# Designing a nanobody against a Bacillus carrier domain

The binder covers a mostly helical surface of a carrier domain-containing protein from Bacillus. Nonpolar side chains and small polar groups fill the middle of this patch, and acidic residues line one edge.

Target sequence: MSTLKTVKENLIQSVIASVLAVISEKGLKPVEELKIDGSPVEYAGDVGMFISALIELHDIFELNFEIDLNEVGTKFLTIESLVEYFMIRIVDEKI

Starting nanobody: EVQLVESGGGLVQAGGSLRLSCVASGITLSKYQNAWYRQPPGNERDWVATIVGDRRVYADSVKGRFTVSRDNAKNTLYLQMNSLEPEDTATYYCWDLRYLIWGQGTLVTVSS

Computed backbone of the complex, before any changes:
Amino acid sequence: MSTLKTVKENLIQSVIASVLAVISEKGLKPVEELKIDGSPVEYAGDVGMFISALIELHDIFELNFEIDLNEVGTKFLTIESLVEYFMIRIVDEKI
Amino acid sequence: EVQLVESGGGLVQAGGSLRLSCVASGITLSKYQNAWYRQPPGNERDWVATIVGDRRVYADSVKGRFTVSRDNAKNTLYLQMNSLEPEDTATYYCWDLRYLIWGQGTLVTVSS
Repeated sequence: MSTLKTVKENLIQSVIASVLAVISEKGLKPVEELKIDGSPVEYAGDVGMFISALIELHDIFELNFEIDLNEVGTKFLTIESLVEYFMIRIVDEKI
Repeated sequence: EVQLVESGGGLVQAGGSLRLSCVASGITLSKYQNAWYRQPPGNERDWVATIVGDRRVYADSVKGRFTVSRDNAKNTLYLQMNSLEPEDTATYYCWDLRYLIWGQGTLVTVSS
């Protein structure tokens, strides 16, 4: 088992990579066009595609989907906020 | 026991190629996220590549030269490294998100 710092760094990168990969596929945009401060809903194309991405990301991270679908459009204004949400959920569930 | 074992490292001349392997035991790699990281001598660990299902993403420094892949039947993660440069010299580690583990690493040395 490596140091806690290394685990956290690898985990952050893992979440970033997964979020970008899934959003990129849903919105048919190259990963390189996705910015950390950009809108994941816009990148996914629409709210429906974004919800689909959220469901898949919860499955990838082995998390129960607990997001209120009425709040989806206002809960994740940026890719950064989406990464932060998953980081918190993964730390709480796996640690 | 959950374990990742990297292999395939060695000494190669600039411009050469190597394929790294990471064999998993005690876990299944089939649909979860795996990655390669590297640590150059005396430097911090750098992210190299990630595979999520069938999706692949790469660090800018390796795009077009490295390819990550996974063989589910062999429960093995691969990193194909082409057009190697001295700056690619590092210990390479594979990473599994589900279990938050990596292996002992495999050393790649690229001579000029």

Residues are numbered sequentially along each chain, not by an antibody convention. All structures and shifts in binding described here come from computation, with no experiment to check them. Each variant is made from the incumbent, the best design so far, and compared with it. Swaps always refer to the binder.

## Y32->R, T50->L and R98->T

The predicted effect is strongly negative, with no reliable bound structure. In the incumbent, Y32 of CDR1 hydrogen-bonds to target E62, R98 of CDR3 forms a salt bridge with that glutamate, and T50 of CDR2 rests on target A17. Threonine cannot keep the salt bridge and leucine may crowd the helix, but the swaps cannot be judged separately.

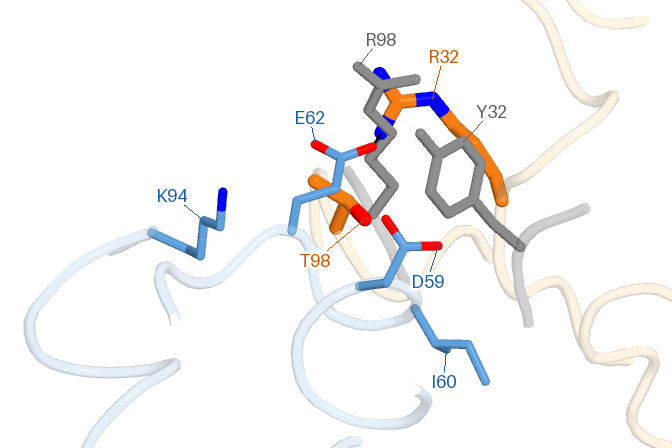
R98->T and Y32->R near target D59, I60, E62 and K94, with old side chains gray, new ones orange and target residues blue, as in all close-ups. Here and below, any dashes link polar atoms that lie close in one sampled model; the discussion ignores those that don't recur across predictions.

## N34->L

This CDR1 swap has a large negative predicted effect and leaves the binding mode uncertain. N34 has no lasting contact with the target, so the interface offers no explanation. It may support the nanobody's own structure.

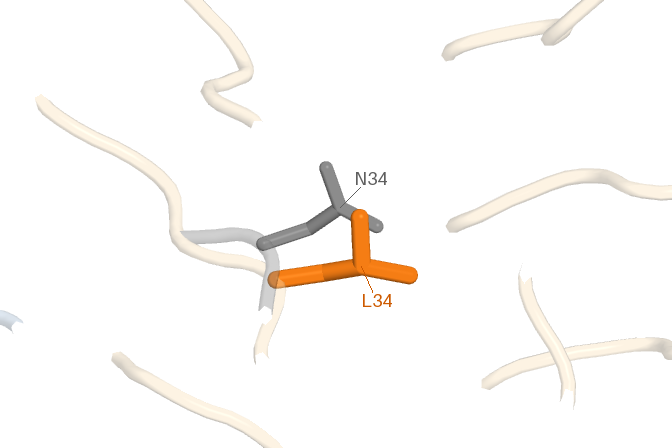
N34->L, with no target residue near enough to draw.

## Y32->S, V52->G and W95->F

Together, these give a sharply negative predicted effect and no dependable complex. All shrink side chains that touch the target: Y32 at E62, CDR2's V52 at S18 and I60, and CDR3's W95 at N10 and S14. Phenylalanine also lacks the ring NH that can hydrogen-bond to target S14. Any of these losses could contribute.

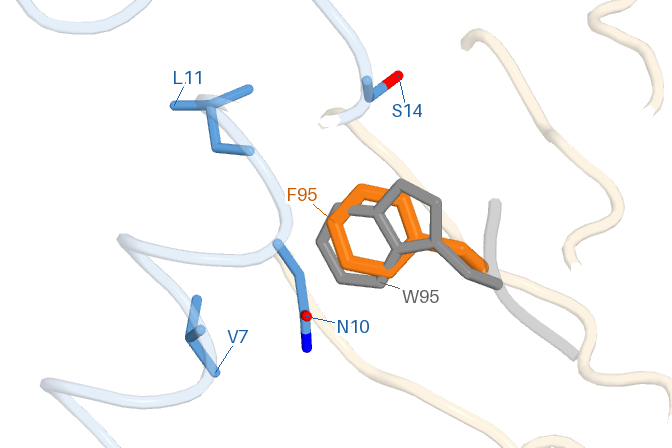
W95->F beside target V7, N10, L11 and S14.

## L97->P

With proline here in CDR3, the predicted effect is heavily negative, and the binder finds no settled position. L97 lies against target S14 and F61. Proline reaches less far and restricts the backbone, so it probably disturbs both packing and loop shape.

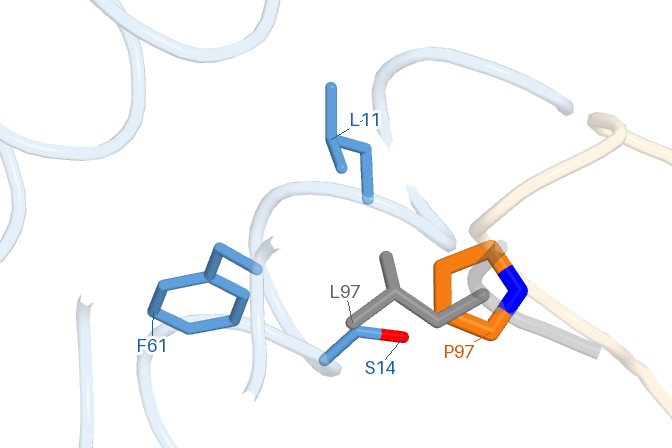
L97->P, overlaid on the incumbent's pose, with target L11, S14 and F61.

## Q33->V

The predicted effect is positive, and this variant becomes the incumbent. Q33 in CDR1 hydrogen-bonds to target S14 and S18, whereas valine only brushes those serines and I60. Meanwhile, binder L97 gains contact with target L11. A compact nonpolar residue may let the surfaces settle together better, outweighing hydrogen bonds that water could supply anyway.

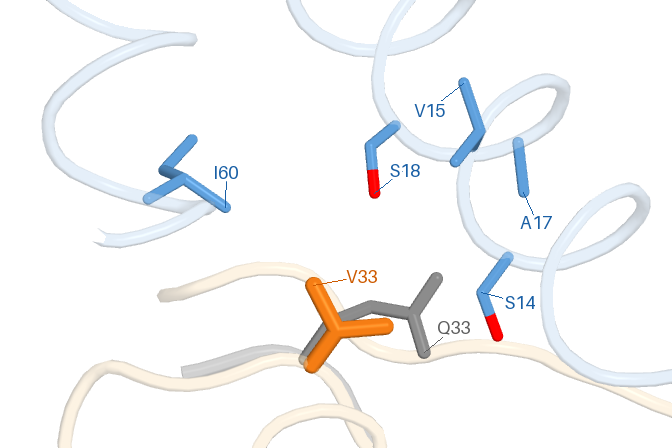
Q33->V among target S14, V15, A17, S18 and I60.

## W95->M

Here the predicted effect is about neutral, so the incumbent stays. W95 covers target V7 and N10 and hydrogen-bonds to S14, which methionine merely grazes.

The rest of the interface adjusts. Binder V33 gains packing with target I60 and F61, and framework Y37 now hydrogen-bonds to target S14. Y37 loses target Q13, framework R45 loses target T6, and binder R98 loses its salt bridge to target E62. Gains and losses apparently cancel.

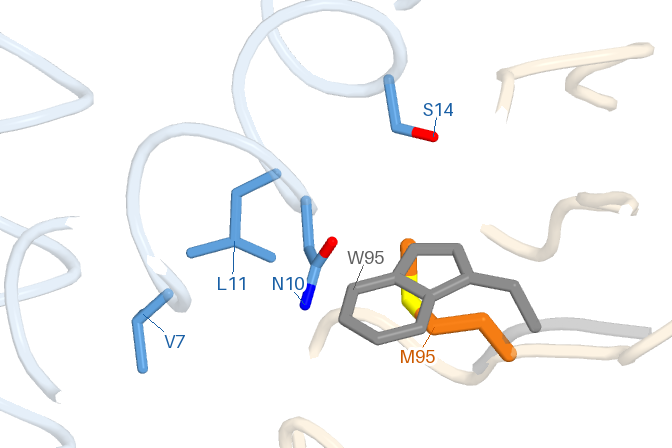
W95->M facing target V7, N10, L11 and S14.

## V33->A

Trimming this side chain has a strongly negative predicted effect, with no credible docking. Valine touches target S14, S18 and I60 only lightly, so its contacts hardly account for that. Since glutamine also supports a modelled complex, alanine may simply be too small to fill the space or brace nearby loops.

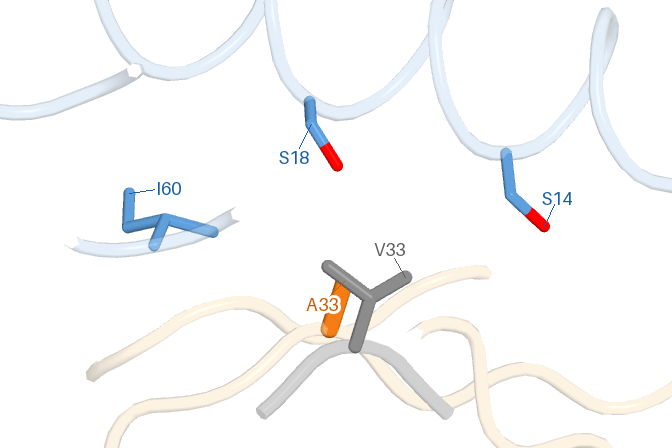
V33->A near target S14, S18 and I60.

## V52->L

A single added carbon brings a large negative predicted effect, and the complex can no longer be modelled reliably. V52 nestles against target S18 and I60. Leucine is also nonpolar but is longer and branches farther out, which suggests that shape matters here.

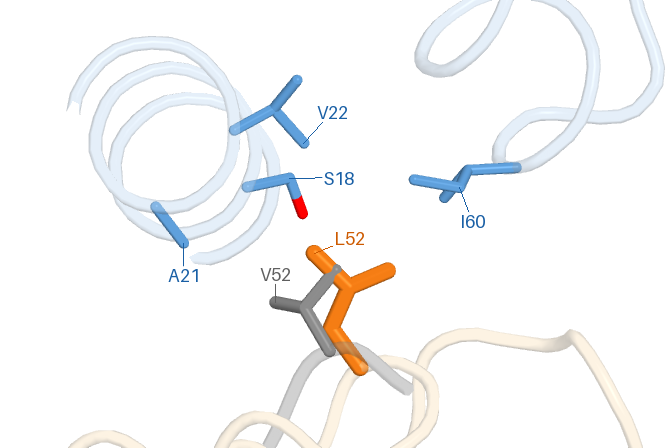
V52->L with target S18, A21, V22 and I60.

## W95->L

For leucine, the predicted effect is negative. It meets target L11 but gives up tryptophan's contacts with target V7, N10 and S14. The gains and losses elsewhere match those of W95->M, so they do not explain the difference. Perhaps flexible methionine adapts to this space better than branched leucine.

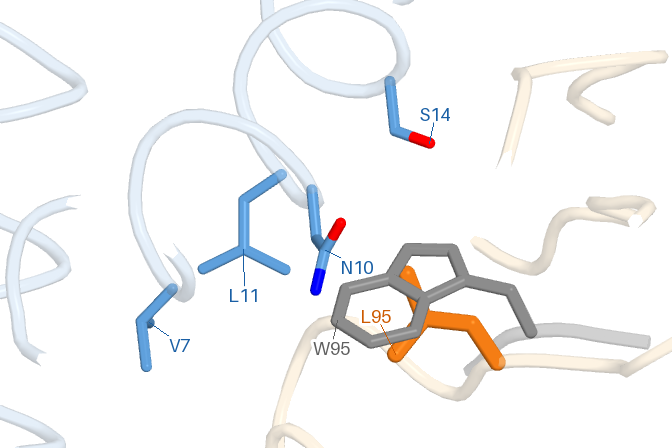
W95->L alongside target V7, N10, L11 and S14.

## Y32->R, R55->Y and L100->M

The combined predicted effect is severely negative, and no trustworthy arrangement emerges. R55 in CDR2 lies across target A21 and V22 and forms salt bridges with E25 and E56, which neutral tyrosine cannot do. That is a plausible cause, but binder Y32 at target E62 and CDR3's L100 at target V7 and I95 change too.

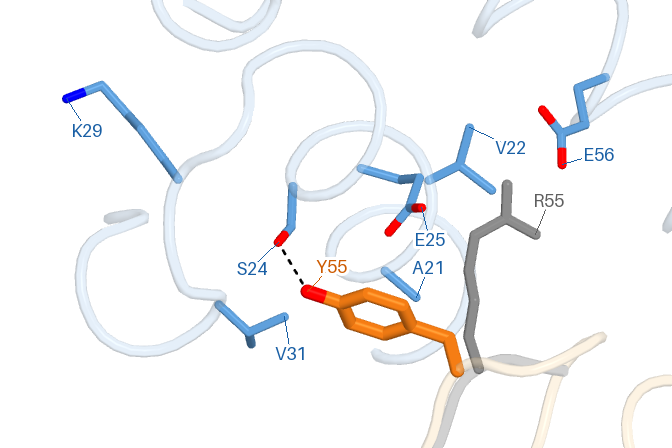
R55->Y amid target A21, V22, S24, E25, K29, V31 and E56.

## L97->Q

Glutamine makes the predicted effect strongly negative, leaving the binder's placement unresolved. The incumbent's L97 sits against target L11 and F61. These hydrocarbon side chains offer an amide no hydrogen-bond partner, so burying one there is probably costly.

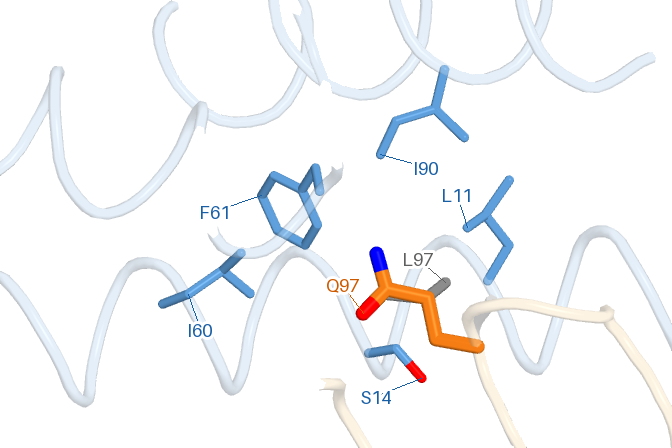
L97->Q, overlaid on the incumbent's pose, with target L11, S14, I60, F61 and I90.

## Y32->F, R55->Y and R98->N

This set has a large negative predicted effect and yields no convincing complex. It removes the binder's Y32 hydroxyl and R98 charge, both near target E62, along with the R55 charge that pairs with target E25 and E56. The acidic edge loses partners throughout, though no single swap can be blamed.

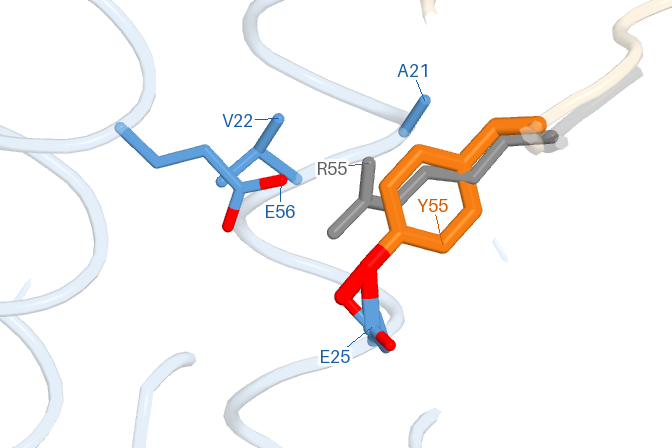
R55->Y near target A21, V22, E25 and E56.

## L97->M

Methionine has a positive predicted effect and joins V33 in the new incumbent. It keeps leucine's packing with target L11 and F61 and adds S14, although binder R45 loses touch with target T6. Unlike glutamine it is nonpolar, and unlike proline it is long and flexible, a combination that probably suits this hydrophobic patch.

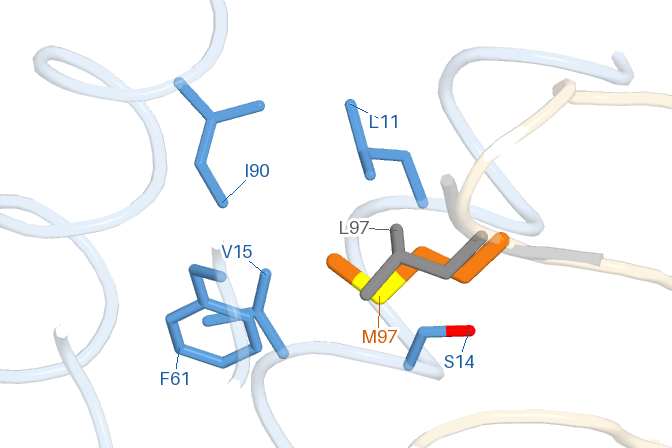
L97->M against target L11, S14, V15, F61 and I90.

## V52->Y

The predicted effect is deeply negative, with no well-defined binding mode. A bulky ring replaces the valine that fits against target S18 and I60. Taken with the leucine result, this suggests little spare room.

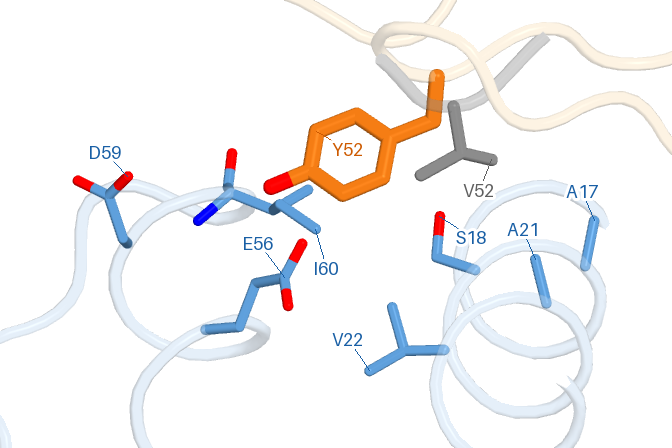
V52->Y, overlaid on the incumbent's pose, with target A17, S18, A21, V22, E56, D59 and I60.

## L29->I, Y32->D and G53->R

As a group, these have a positive predicted effect, and all carry into the new incumbent. In CDR1, position 29 makes no persistent target contact before or after. Y32 by now only skims target D59 and I60, and aspartate holds no steady contact.

In CDR2, G53 has no lasting contact, but arginine forms salt bridges with target E56 and D59 and leans on I60. Its charged tip and hydrocarbon stem suit this mixed surface, making it the likeliest contributor, although it is not tested alone.

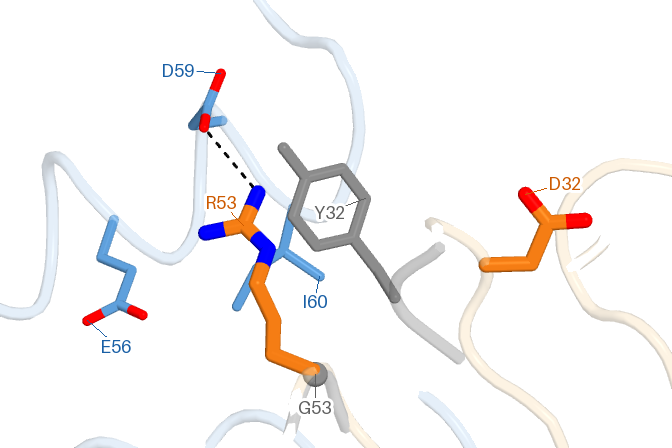
G53->R and Y32->D near target E56, D59 and I60.

## R53->G, R55->H and R98->K

For this combination the predicted effect is strongly negative, and no reliable complex forms. Glycine removes R53's salt bridges to target E56 and D59. Histidine, short and mostly uncharged, is unlikely to keep R55's bridges to target E25 and E56. R98 now only grazes target E62, and lysine keeps its charge, so the CDR2 swaps are the more likely cause.

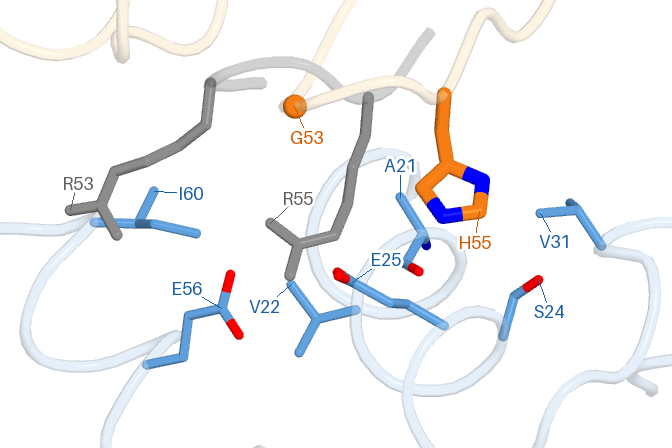
R55->H and R53->G with target A21, V22, S24, E25, V31, E56 and I60.

## The final design

The best design overall carries L29->I, Y32->D, Q33->V, G53->R and L97->M. It is predicted to bind far better than the start, with a confidently modelled interface.

Final nanobody: EVQLVESGGGLVQAGGSLRLSCVASGITISKDVNAWYRQPPGNERDWVATIVRDRRVYADSVKGRFTVSRDNAKNTLYLQMNSLEPEDTATYYCWDMRYLIWGQGTLVTVSS

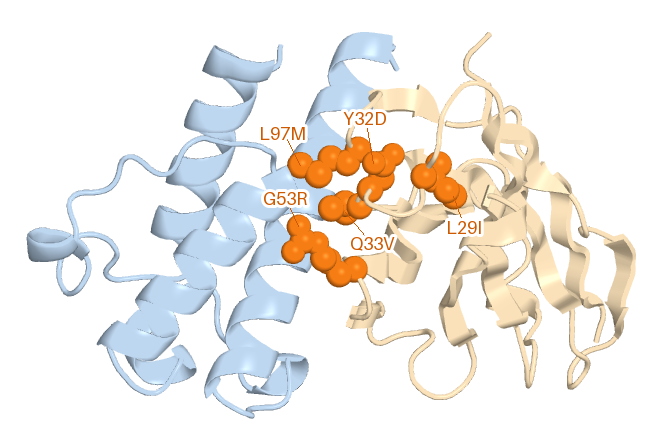
The final complex, with the target pale blue, the binder pale orange and side chains that differ from the start as orange spheres.

## What this target wants from a binder

In the center, the predictions favor nonpolar side chains of the right shape: methionine at binder position 97 against target L11 and F61, valine at 52 against target S18 and I60, and valine at 33. Binder W95 covers target V7 and N10 and hydrogen-bonds to S14, though methionine does about as well.

At the acidic edge, they favor arginines at binder positions 53 and 55, reaching target E25, E56 and D59, although this evidence comes from combined swaps. Binder D54 sits near the like charge of target E25, an untested possible weakness.

The framework completes the modelled interface. Binder Y37 and W47 meet target Q13, K63 pairs with target E32, and W102 covers target T3, T6 and V7.

On the binder, the predictions argue against leucine or tyrosine at 52, alanine at 33, proline or glutamine at 97, leucine at 34 or 95, and combinations that strip positive charge from CDR2.